# Minibinder design review: carboxypeptidase regulatory-like domain-containing protein

The target was the carboxypeptidase regulatory-like domain-containing protein from Gimesia chilikensis.

Target sequence: MKLQYSARRVTSSRYLKRLWLILLLSLSCGWHAGCQSEPDSGQSVVGRVFVEGAPLEHGVITLRPLQGTPGPKVVAAVRDGEFQIPAEQGPWPGKFEVLISATPSDVQAVMSGASHEEIRKRASEPPRIIASPKQGATRQHLVVKAGESMECEFHLKWAPVR

Starting binder sequence: SRLYEEIRELIRYLPPVELDENGNPRPAPYTPPSEELVREVARRLREAGYEDVTAEEVARELDRLSDAYGPFVDRL

A model of the two together, with the target as the first chain:
Amino acid sequence: MKLQYSARRVTSSRYLKRLWLILLLSLSCGWHAGCQSEPDSGQSVVGRVFVEGAPLEHGVITLRPLQGTPGPKVVAAVRDGEFQIPAEQGPWPGKFEVLISATPSDVQAVMSGASHEEIRKRASEPPRIIASPKQGATRQHLVVKAGESMECEFHLKWAPVR
Amino acid sequence: SRLYEEIRELIRYLPPVELDENGNPRPAPYTPPSEELVREVARRLREAGYEDVTAEEVARELDRLSDAYGPFVDRL
Repeated sequence: MKLQYSARRVTSSRYLKRLWLILLLSLSCGWHAGCQSEPDSGQSVVGRVFVEGAPLEHGVITLRPLQGTPGPKVVAAVRDGEFQIPAEQGPWPGKFEVLISATPSDVQAVMSGASHEEIRKRASEPPRIIASPKQGATRQHLVVKAGESMECEFHLKWAPVR
Repeated sequence: SRLYEEIRELIRYLPPVELDENGNPRPAPYTPPSEELVREVARRLREAGYEDVTAEEVARELDRLSDAYGPFVDRL
């Protein structure tokens, strides 16, 4: 994989077709005169995650916008039962589905730079799965309000081991 | 499901993600996987026998994987 420092800015049209774009832009002047600026900030969200009463040591929380809520999903690490999403990277106000997963042991090893042998060893362990709220009528939802820090707690259960 | 597990196996041996000074991945708005990442994953999948995999399928499965890997997927 190449150095991708500017990848998030480079996915743009840096193509050889810049000459074509310059030509087209001179014909359609005023395009992009709209307000295509990045939002200044979202809302701060902090909280705790427990699974059967114990803090979730390693996990991921995803805030996925529900229909009608603008903006992208937000993904954050859960460490020792806690997560913090500062406003600068936070969700825009609206309704969200909350998805929480435990980080599998092999994934934890990858993230911490463990040897390939250790990663392979952990990969043979069955992953622990948090029971999905999508399997019933009950869903974990979050309503994010403008101008307020959010503090929330999630109390989950492990799915049956297979 | 088969595709998801094969992609998860592929990324198992990637280098560690960049971490902050406290060893945590920074929270971030989700960024779709780059075209370069999607092509590389698709290439690896075809070598593994998934001859009909499309870029759209790969991108979709990488989006699902971000729920387990967090910001790690965004840096691949």

All structures and outcomes were computed rather than measured, with each effect reflecting how a structure prediction model rated the interface.

## Round 1: P29R+A68V

P29R+A68V, in a binder loop and helix 3 respectively, raised predicted affinity greatly. The starting binder could not be placed reliably on the target. Now R29 formed a salt bridge with target D40, lay against P72, Q89 and W92, and hydrogen-bonded to the backbone of A87 and G90, while V68 met target P104. Arginine's long stem and hydrogen-donating tip seemed suited to this mixed surface, although the round did not separate the two replacements. Both were carried forward.

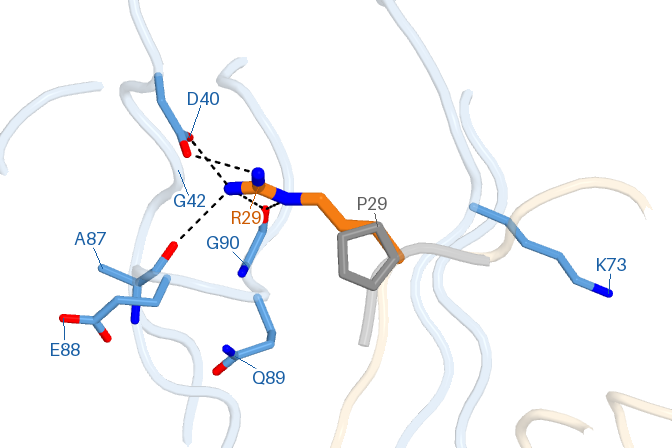
P29R is shown with the old side chain in gray, the new one in orange, and target residues including D40, A87, Q89 and G90 in blue. The close-ups each come from a single predicted structure, whose polar contacts are dashed; the description keeps to bonds found in a majority of the models.

## Round 2: R12M+S66P

With R12M+S66P, in helices 1 and 3, the binder ranked far lower than the best design so far. M12 still touched target D106 but gave up arginine's salt bridge to it and its contacts with I119 and A123. P66 traded a hydrogen bond to target K73 for contact with V75, and binder D63 lost its salt bridges to target R64 and K73. Lost charge pairing or a proline-distorted helix could have been responsible. Neither replacement was kept.

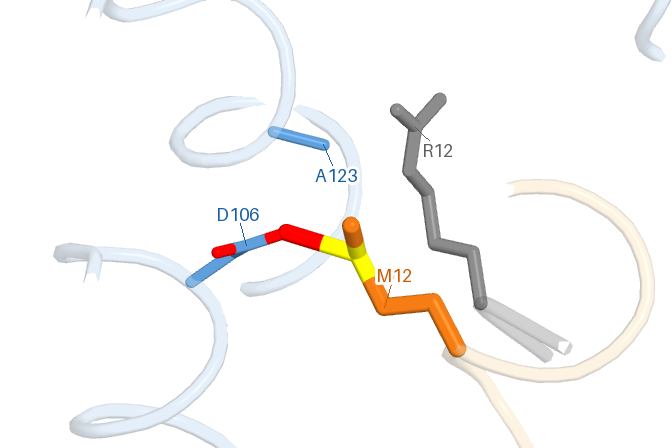
R12M is shown near target D106 and A123, with the old binder laid onto the new pose.

## Round 3: R29G

The loop replacement R29G made the modelled interaction much weaker and was dropped. Glycine only grazed target Q89, leaving none of arginine's salt bridge, backbone hydrogen bonds or contacts with P72 and W92. Binder N24 and P25 also let go of target R79 and M111 respectively, suggesting that R29 helped position the wider loop.

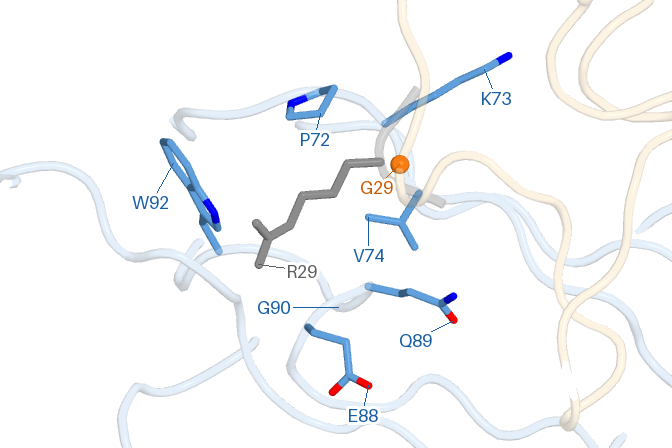
R29G is shown among target residues including P72, Q89, G90 and W92.

## Round 4: Y13A

Predicted affinity fell with Y13A, in the loop just after helix 1. Tyrosine had rested against target H116 and I119, whereas alanine scarcely reached H116, probably because a methyl group could not cover the same surface as a ring. The salt bridge between binder R29 and target D40 also disappeared. Y13 was retained.

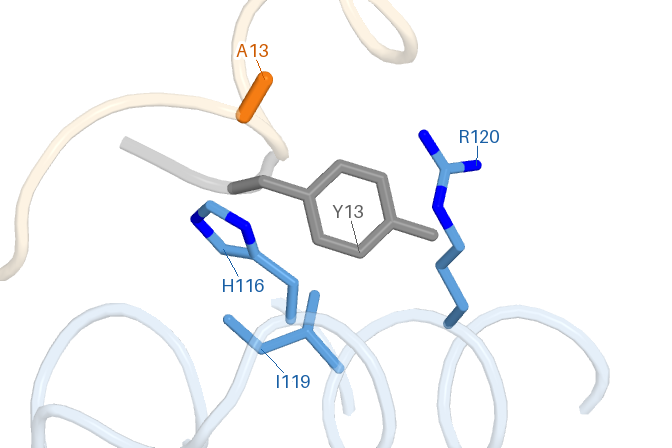
Y13A is shown beside target H116, I119 and R120.

## Round 5: P16M+A28W

The loop replacements P16M+A28W ranked lower and were set aside. M16 touched target M111 as proline had, and W28 preserved the backbone-to-backbone hydrogen bond with target V75 while also leaning against that residue. These contacts did not explain the decline.

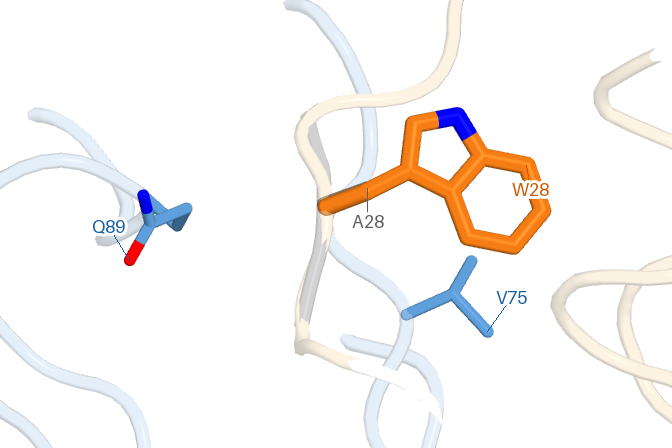
A28W is shown with target V75 and Q89.

## Round 6: R29M

R29M was predicted to destabilize the complex, so arginine stayed in the loop. Methionine preserved contact with target P72 and W92, but lost Q89, the D40 salt bridge and the hydrogen bonds to A87 and G90. The penalty was smaller than for glycine, consistent with a long nonpolar chain standing in for arginine's stem but not its tip.

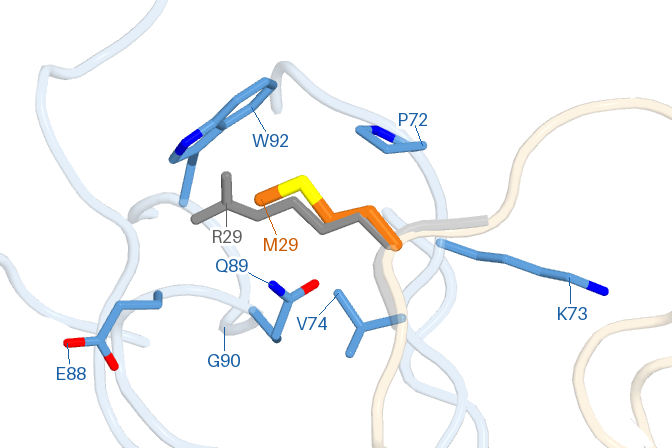
R29M is shown near target P72, Q89, G90 and W92.

## Round 7: Y13S+G70V

Predicted affinity fell sharply with Y13S+G70V, in the loops following helices 1 and 3. Like alanine before it, S13 lost target I119 and only brushed H116. V70 settled against target V60, where glycine had made only glancing contact with V60 and V75. Binder P16 and G23 gained contacts with target G113 and R79 respectively. Removing tyrosine probably contributed to the fall, but valine's share was unresolved, and both replacements were discarded.

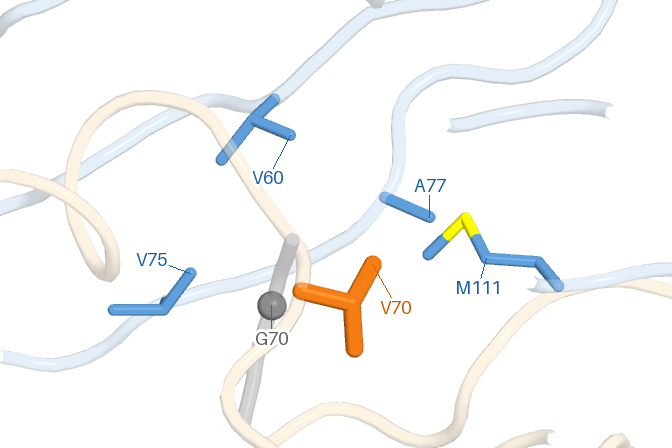
G70V is shown with target V60, V75, A77 and M111.

## Round 8: R29K+Y69I

R29K+Y69I, in the loop and helix 3, ranked far lower and was not kept. K29 retained the positive charge, the contacts with target P72, Q89 and W92, and the hydrogen bond to G90, but lacked the links to D40 and A87. I69 touched target V107 as tyrosine had. Elsewhere, binder Y13 lost target I119, and a hydrogen bond to target R79 passed from binder N24 to G23. Lysine's single amine may have been a poor substitute for arginine's broader tip, though I69 could also have been costly.

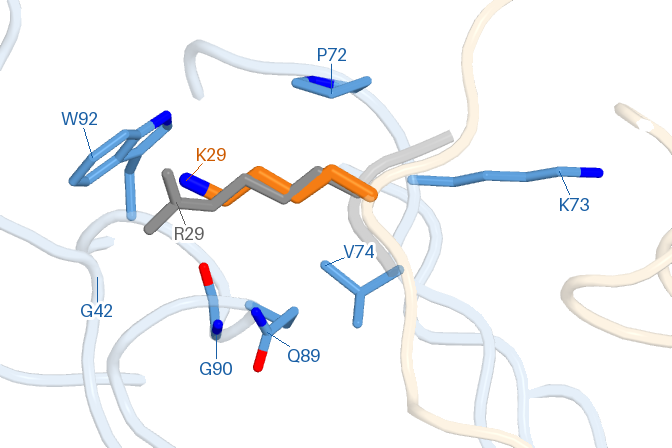
R29K is shown beside target residues including P72, Q89, G90 and W92.

## Round 9: P16K+R29L

The modelled interaction became much weaker with the loop replacements P16K+R29L. K16 lost target M111 and found no lasting partner. Of arginine's target contacts, L29 retained only P72, and binder P27 separated from target I85. Leucine's inability to make side-chain hydrogen bonds was a plausible cause, although it was not tested alone. The pair was dropped.

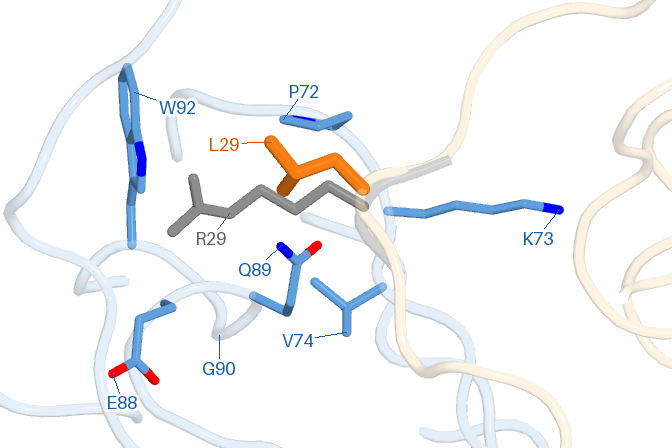
R29L is shown with target P72, Q89, G90 and W92.

## Round 10: R12F

R12F, in helix 1, gave lower predicted affinity. Phenylalanine lay against target D106, I119 and A123 and added a backbone hydrogen bond to H116, but could not form the D106 salt bridge. Neighbouring binder Y13 also lost target I119. As with methionine, the result suggested that nonpolar contact did not make up for a positive charge beside this aspartate. R12 stayed.

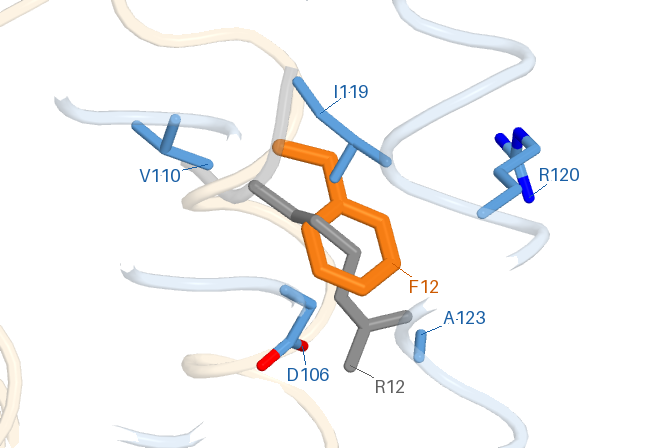
R12F is shown near target D106, V110, I119, R120 and A123.

## Round 11: P25K+G70V

P25K+G70V, both in loops, was predicted to destabilize the complex severely. P25 had rested on target A77 and M111, whereas lysine moved to V75 and hydrogen-bonded to its backbone. V70 had no persistent contact this time. The binder shifted, breaking its D63 salt bridge to target R64 and its D67 packing against target T62. A charged chain may have suited proline's nonpolar site poorly, but G70V had now appeared in two large declines. Neither replacement was adopted.

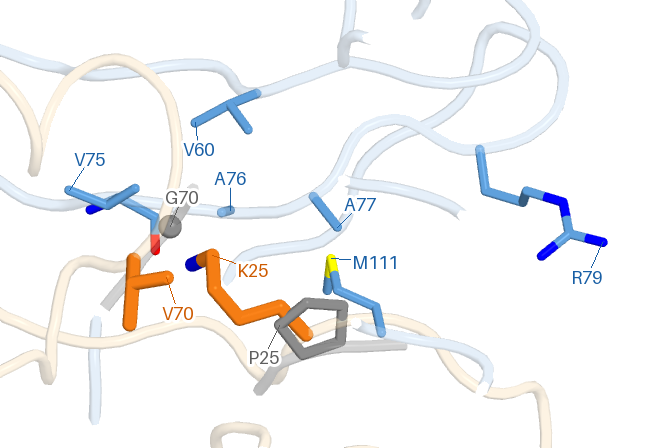
P25K+G70V is shown with target residues including V60, V75, A77 and M111.

## Round 12: D67P

Predicted affinity fell steeply with D67P in helix 3. Aspartate had made salt bridges to target R64 and K73, a hydrogen bond to T62 and a backbone hydrogen bond to S101. Proline held none of these. The pose shifted, bringing binder V68 and Y69 against target V60 while binder D63 and S66 lost hydrogen bonds to target K73. Both the missing carboxylate and proline's strain on the helix probably mattered. D67 was retained.

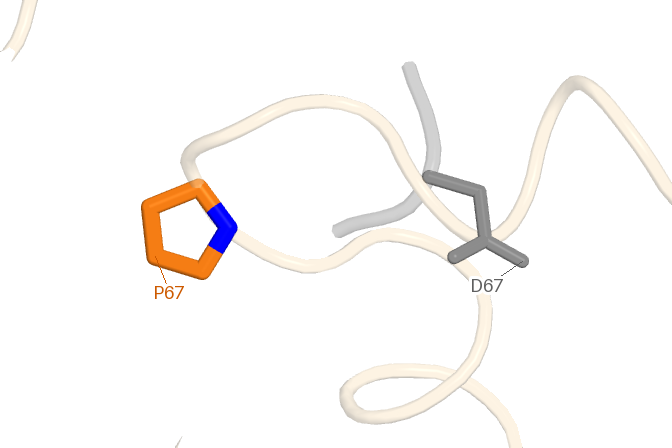
D67P is shown with the old binder laid onto the new pose and no target residue close enough to draw.

## Round 13: R29P

R29P, which restored the starting loop residue, ranked far lower and was discarded. Proline touched only target Q89. Binder P27 lost target A76, binder A28 lost its backbone hydrogen bond with target V75, and binder D63 lost its salt bridge to target R64. Because V68 was still present, this round indicated that A68V alone could not deliver the full gain of round 1.

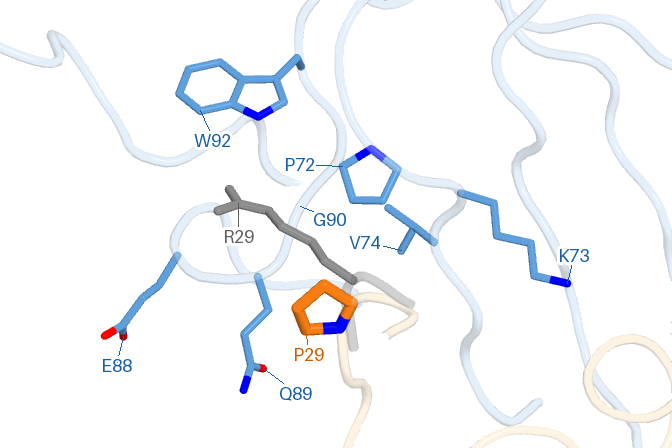
R29P is shown among target P72, V74, Q89 and W92.

## Round 14: P27I+R29L

With P27I+R29L in the loop, predicted affinity was much lower. I27 kept target P86 but exchanged A76 and I85 for Q84 and a backbone hydrogen bond to Q89. L29 touched target V74 and Q89 without any of arginine's polar bonds, and binder R8 lost its salt bridge to target D106. Since removing R29 had been costly on its own, the effect of P27I remained uncertain. Neither was kept.

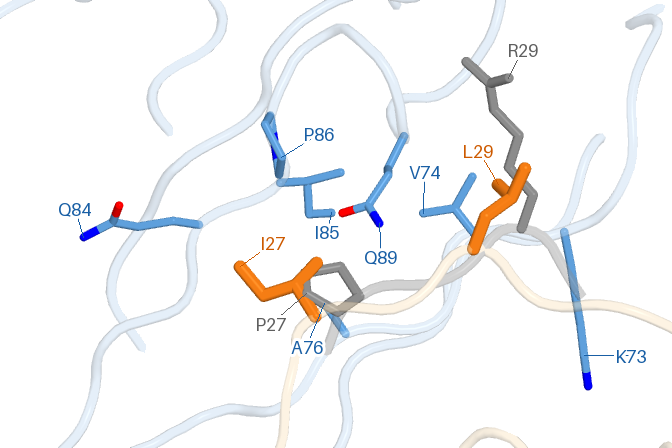
P27I+R29L is shown near target V74, A76, Q84, I85, P86 and Q89.

## Round 15: S66K+V68I

S66K+V68I, both in helix 3, weakened the modelled interaction greatly and was rejected. S66 had hydrogen-bonded to target K73, and V68 had touched target P104. The new binder had no reliable placement, so its contacts could not be read. Repulsion between the new lysine and target K73, or crowding by the larger side chains, were possible causes.

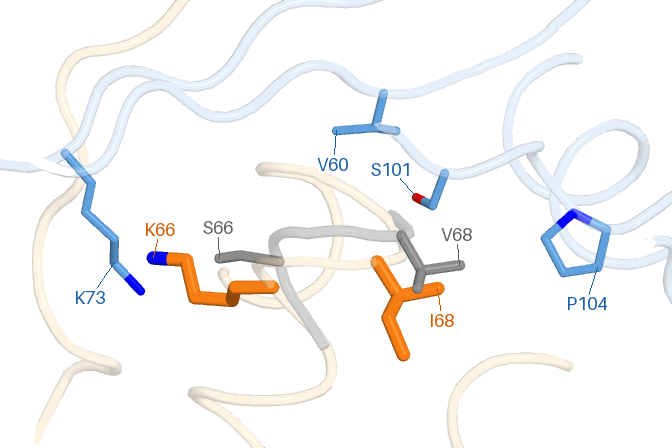
S66K+V68I is shown with target V60, K73, S101 and P104.

## Round 16: P16L

The loop replacement P16L left predicted affinity essentially unchanged. Leucine lost proline's contact with target M111, but binder L19 took it up, perhaps compensating. Binder R29 also lost its salt bridge to target D40, hinting that this bond was dispensable. The best design so far remained that of round 1.

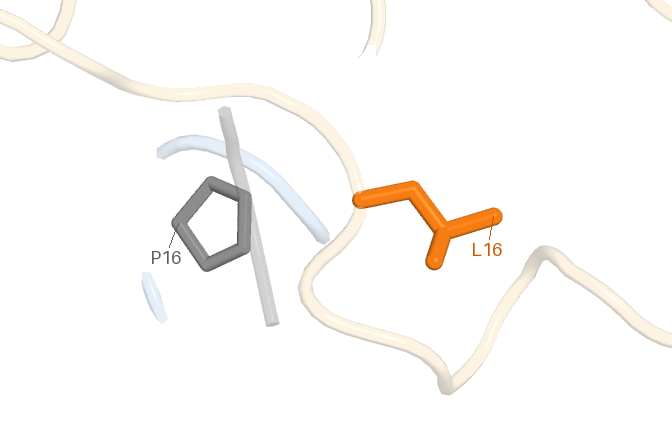
P16L is shown with the old binder overlaid on the new pose and no target residue near enough to draw.

## Round 17: A28S+R43E

Predicted affinity rose with A28S+R43E, in the loop and helix 2. S28 kept the backbone hydrogen bond with target V75, and position 43 had no lasting target contact before or after. Binder P15 and L19 gained contacts with target V110 and M111 respectively. The loop may have settled more favorably, but the replaced residues' own contacts did not explain the gain, and neither could be credited alone. Both were carried forward.

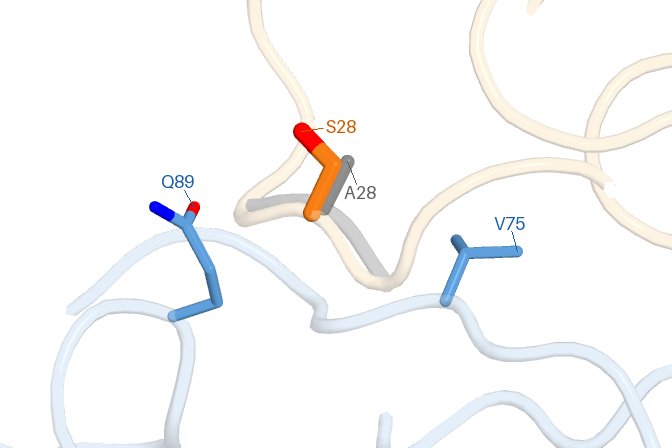
A28S is shown beside target V75 and Q89.

## Round 18: R8E

R8E, in helix 1, ranked higher than the best design so far and was carried forward. It removed a salt bridge to target D106, and glutamate found no steady partner. However, binder R12 gained target P104 and V107 while leaving A123, and binder Y13 gained a hydrogen bond to target D106 while leaving H116. Binder P15 lost target V110. The benefit seemed indirect, with R8's removal perhaps letting R12 and Y13 fit more closely around the target aspartate.

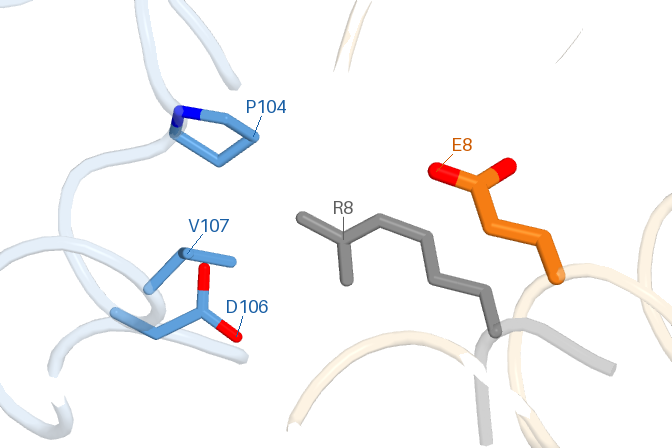
R8E is shown with target P104, D106 and V107.

## Round 19: R29Y

The loop replacement R29Y made the modelled interaction far weaker and was not kept. In the best design so far, arginine lay against target P72, Q89 and W92 and hydrogen-bonded to the backbone of A87, E88 and G90, with no D40 salt bridge. Tyrosine retained only Q89. Binder E18 gained a salt bridge to target R79, but binder N24, P25 and P27 each lost an interaction. A rigid ring apparently could not reproduce arginine's fit or hydrogen bonding.

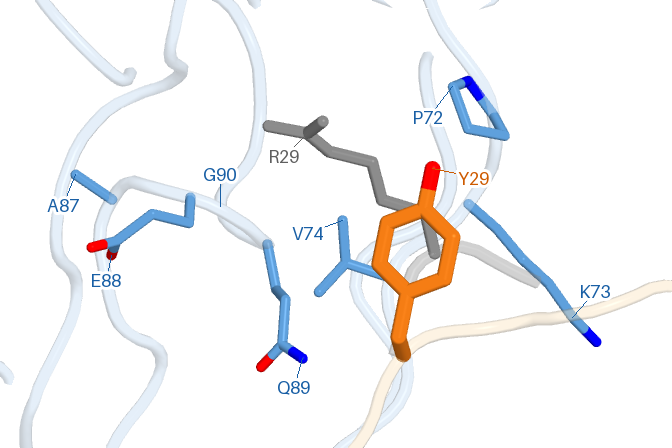
R29Y is shown near target P72, A87, E88, Q89 and G90.

## The final design

The overall best design came from round 18. It carried R8E+A28S+P29R+R43E+A68V, ranked far higher than the start and had a confidently predicted interface.

Final binder sequence: SRLYEEIEELIRYLPPVELDENGNPRPSRYTPPSEELVREVAERLREAGYEDVTAEEVARELDRLSDVYGPFVDRL

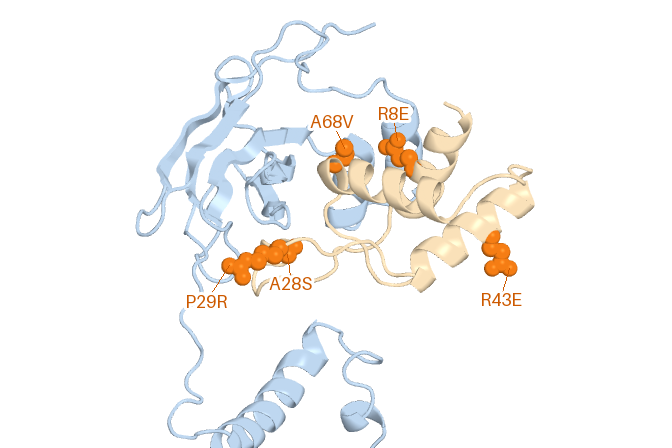
The whole final complex is shown with the target in pale blue, the binder in pale orange and the side chains that differ from the start as orange spheres.

## What this target wants from a binder

The predictions most clearly favored arginine at binder position 29, lying against target P72, Q89 and W92 and hydrogen-bonding to the backbone of A87, E88 and G90. Every design that replaced it ranked lower. Around it, binder S28 and Y30 paired with the backbone of target V75 and K73, binder P25 and P27 covered nonpolar patches, and binder N24 hydrogen-bonded to target R79.

Near target D106, the predictions favored a positive side chain at binder position 12 and a large aromatic one at 13, with glutamate preferred to a second arginine at 8. On helix 3, they favored acidic D67 facing target R64 and K73, supported by binder D63 and the small, polar S66. Binder V68, Y69 and P71 added contact with target S101, V107 and V75 respectively, though their individual value was not established.

The predictions argued against replacing R29, neutralizing R12, shrinking Y13 or putting proline into helix 3. P25K, S66K and G70V also warranted caution, although they were tested only in pairs. Added bulk and new contacts did not by themselves ensure higher predicted affinity.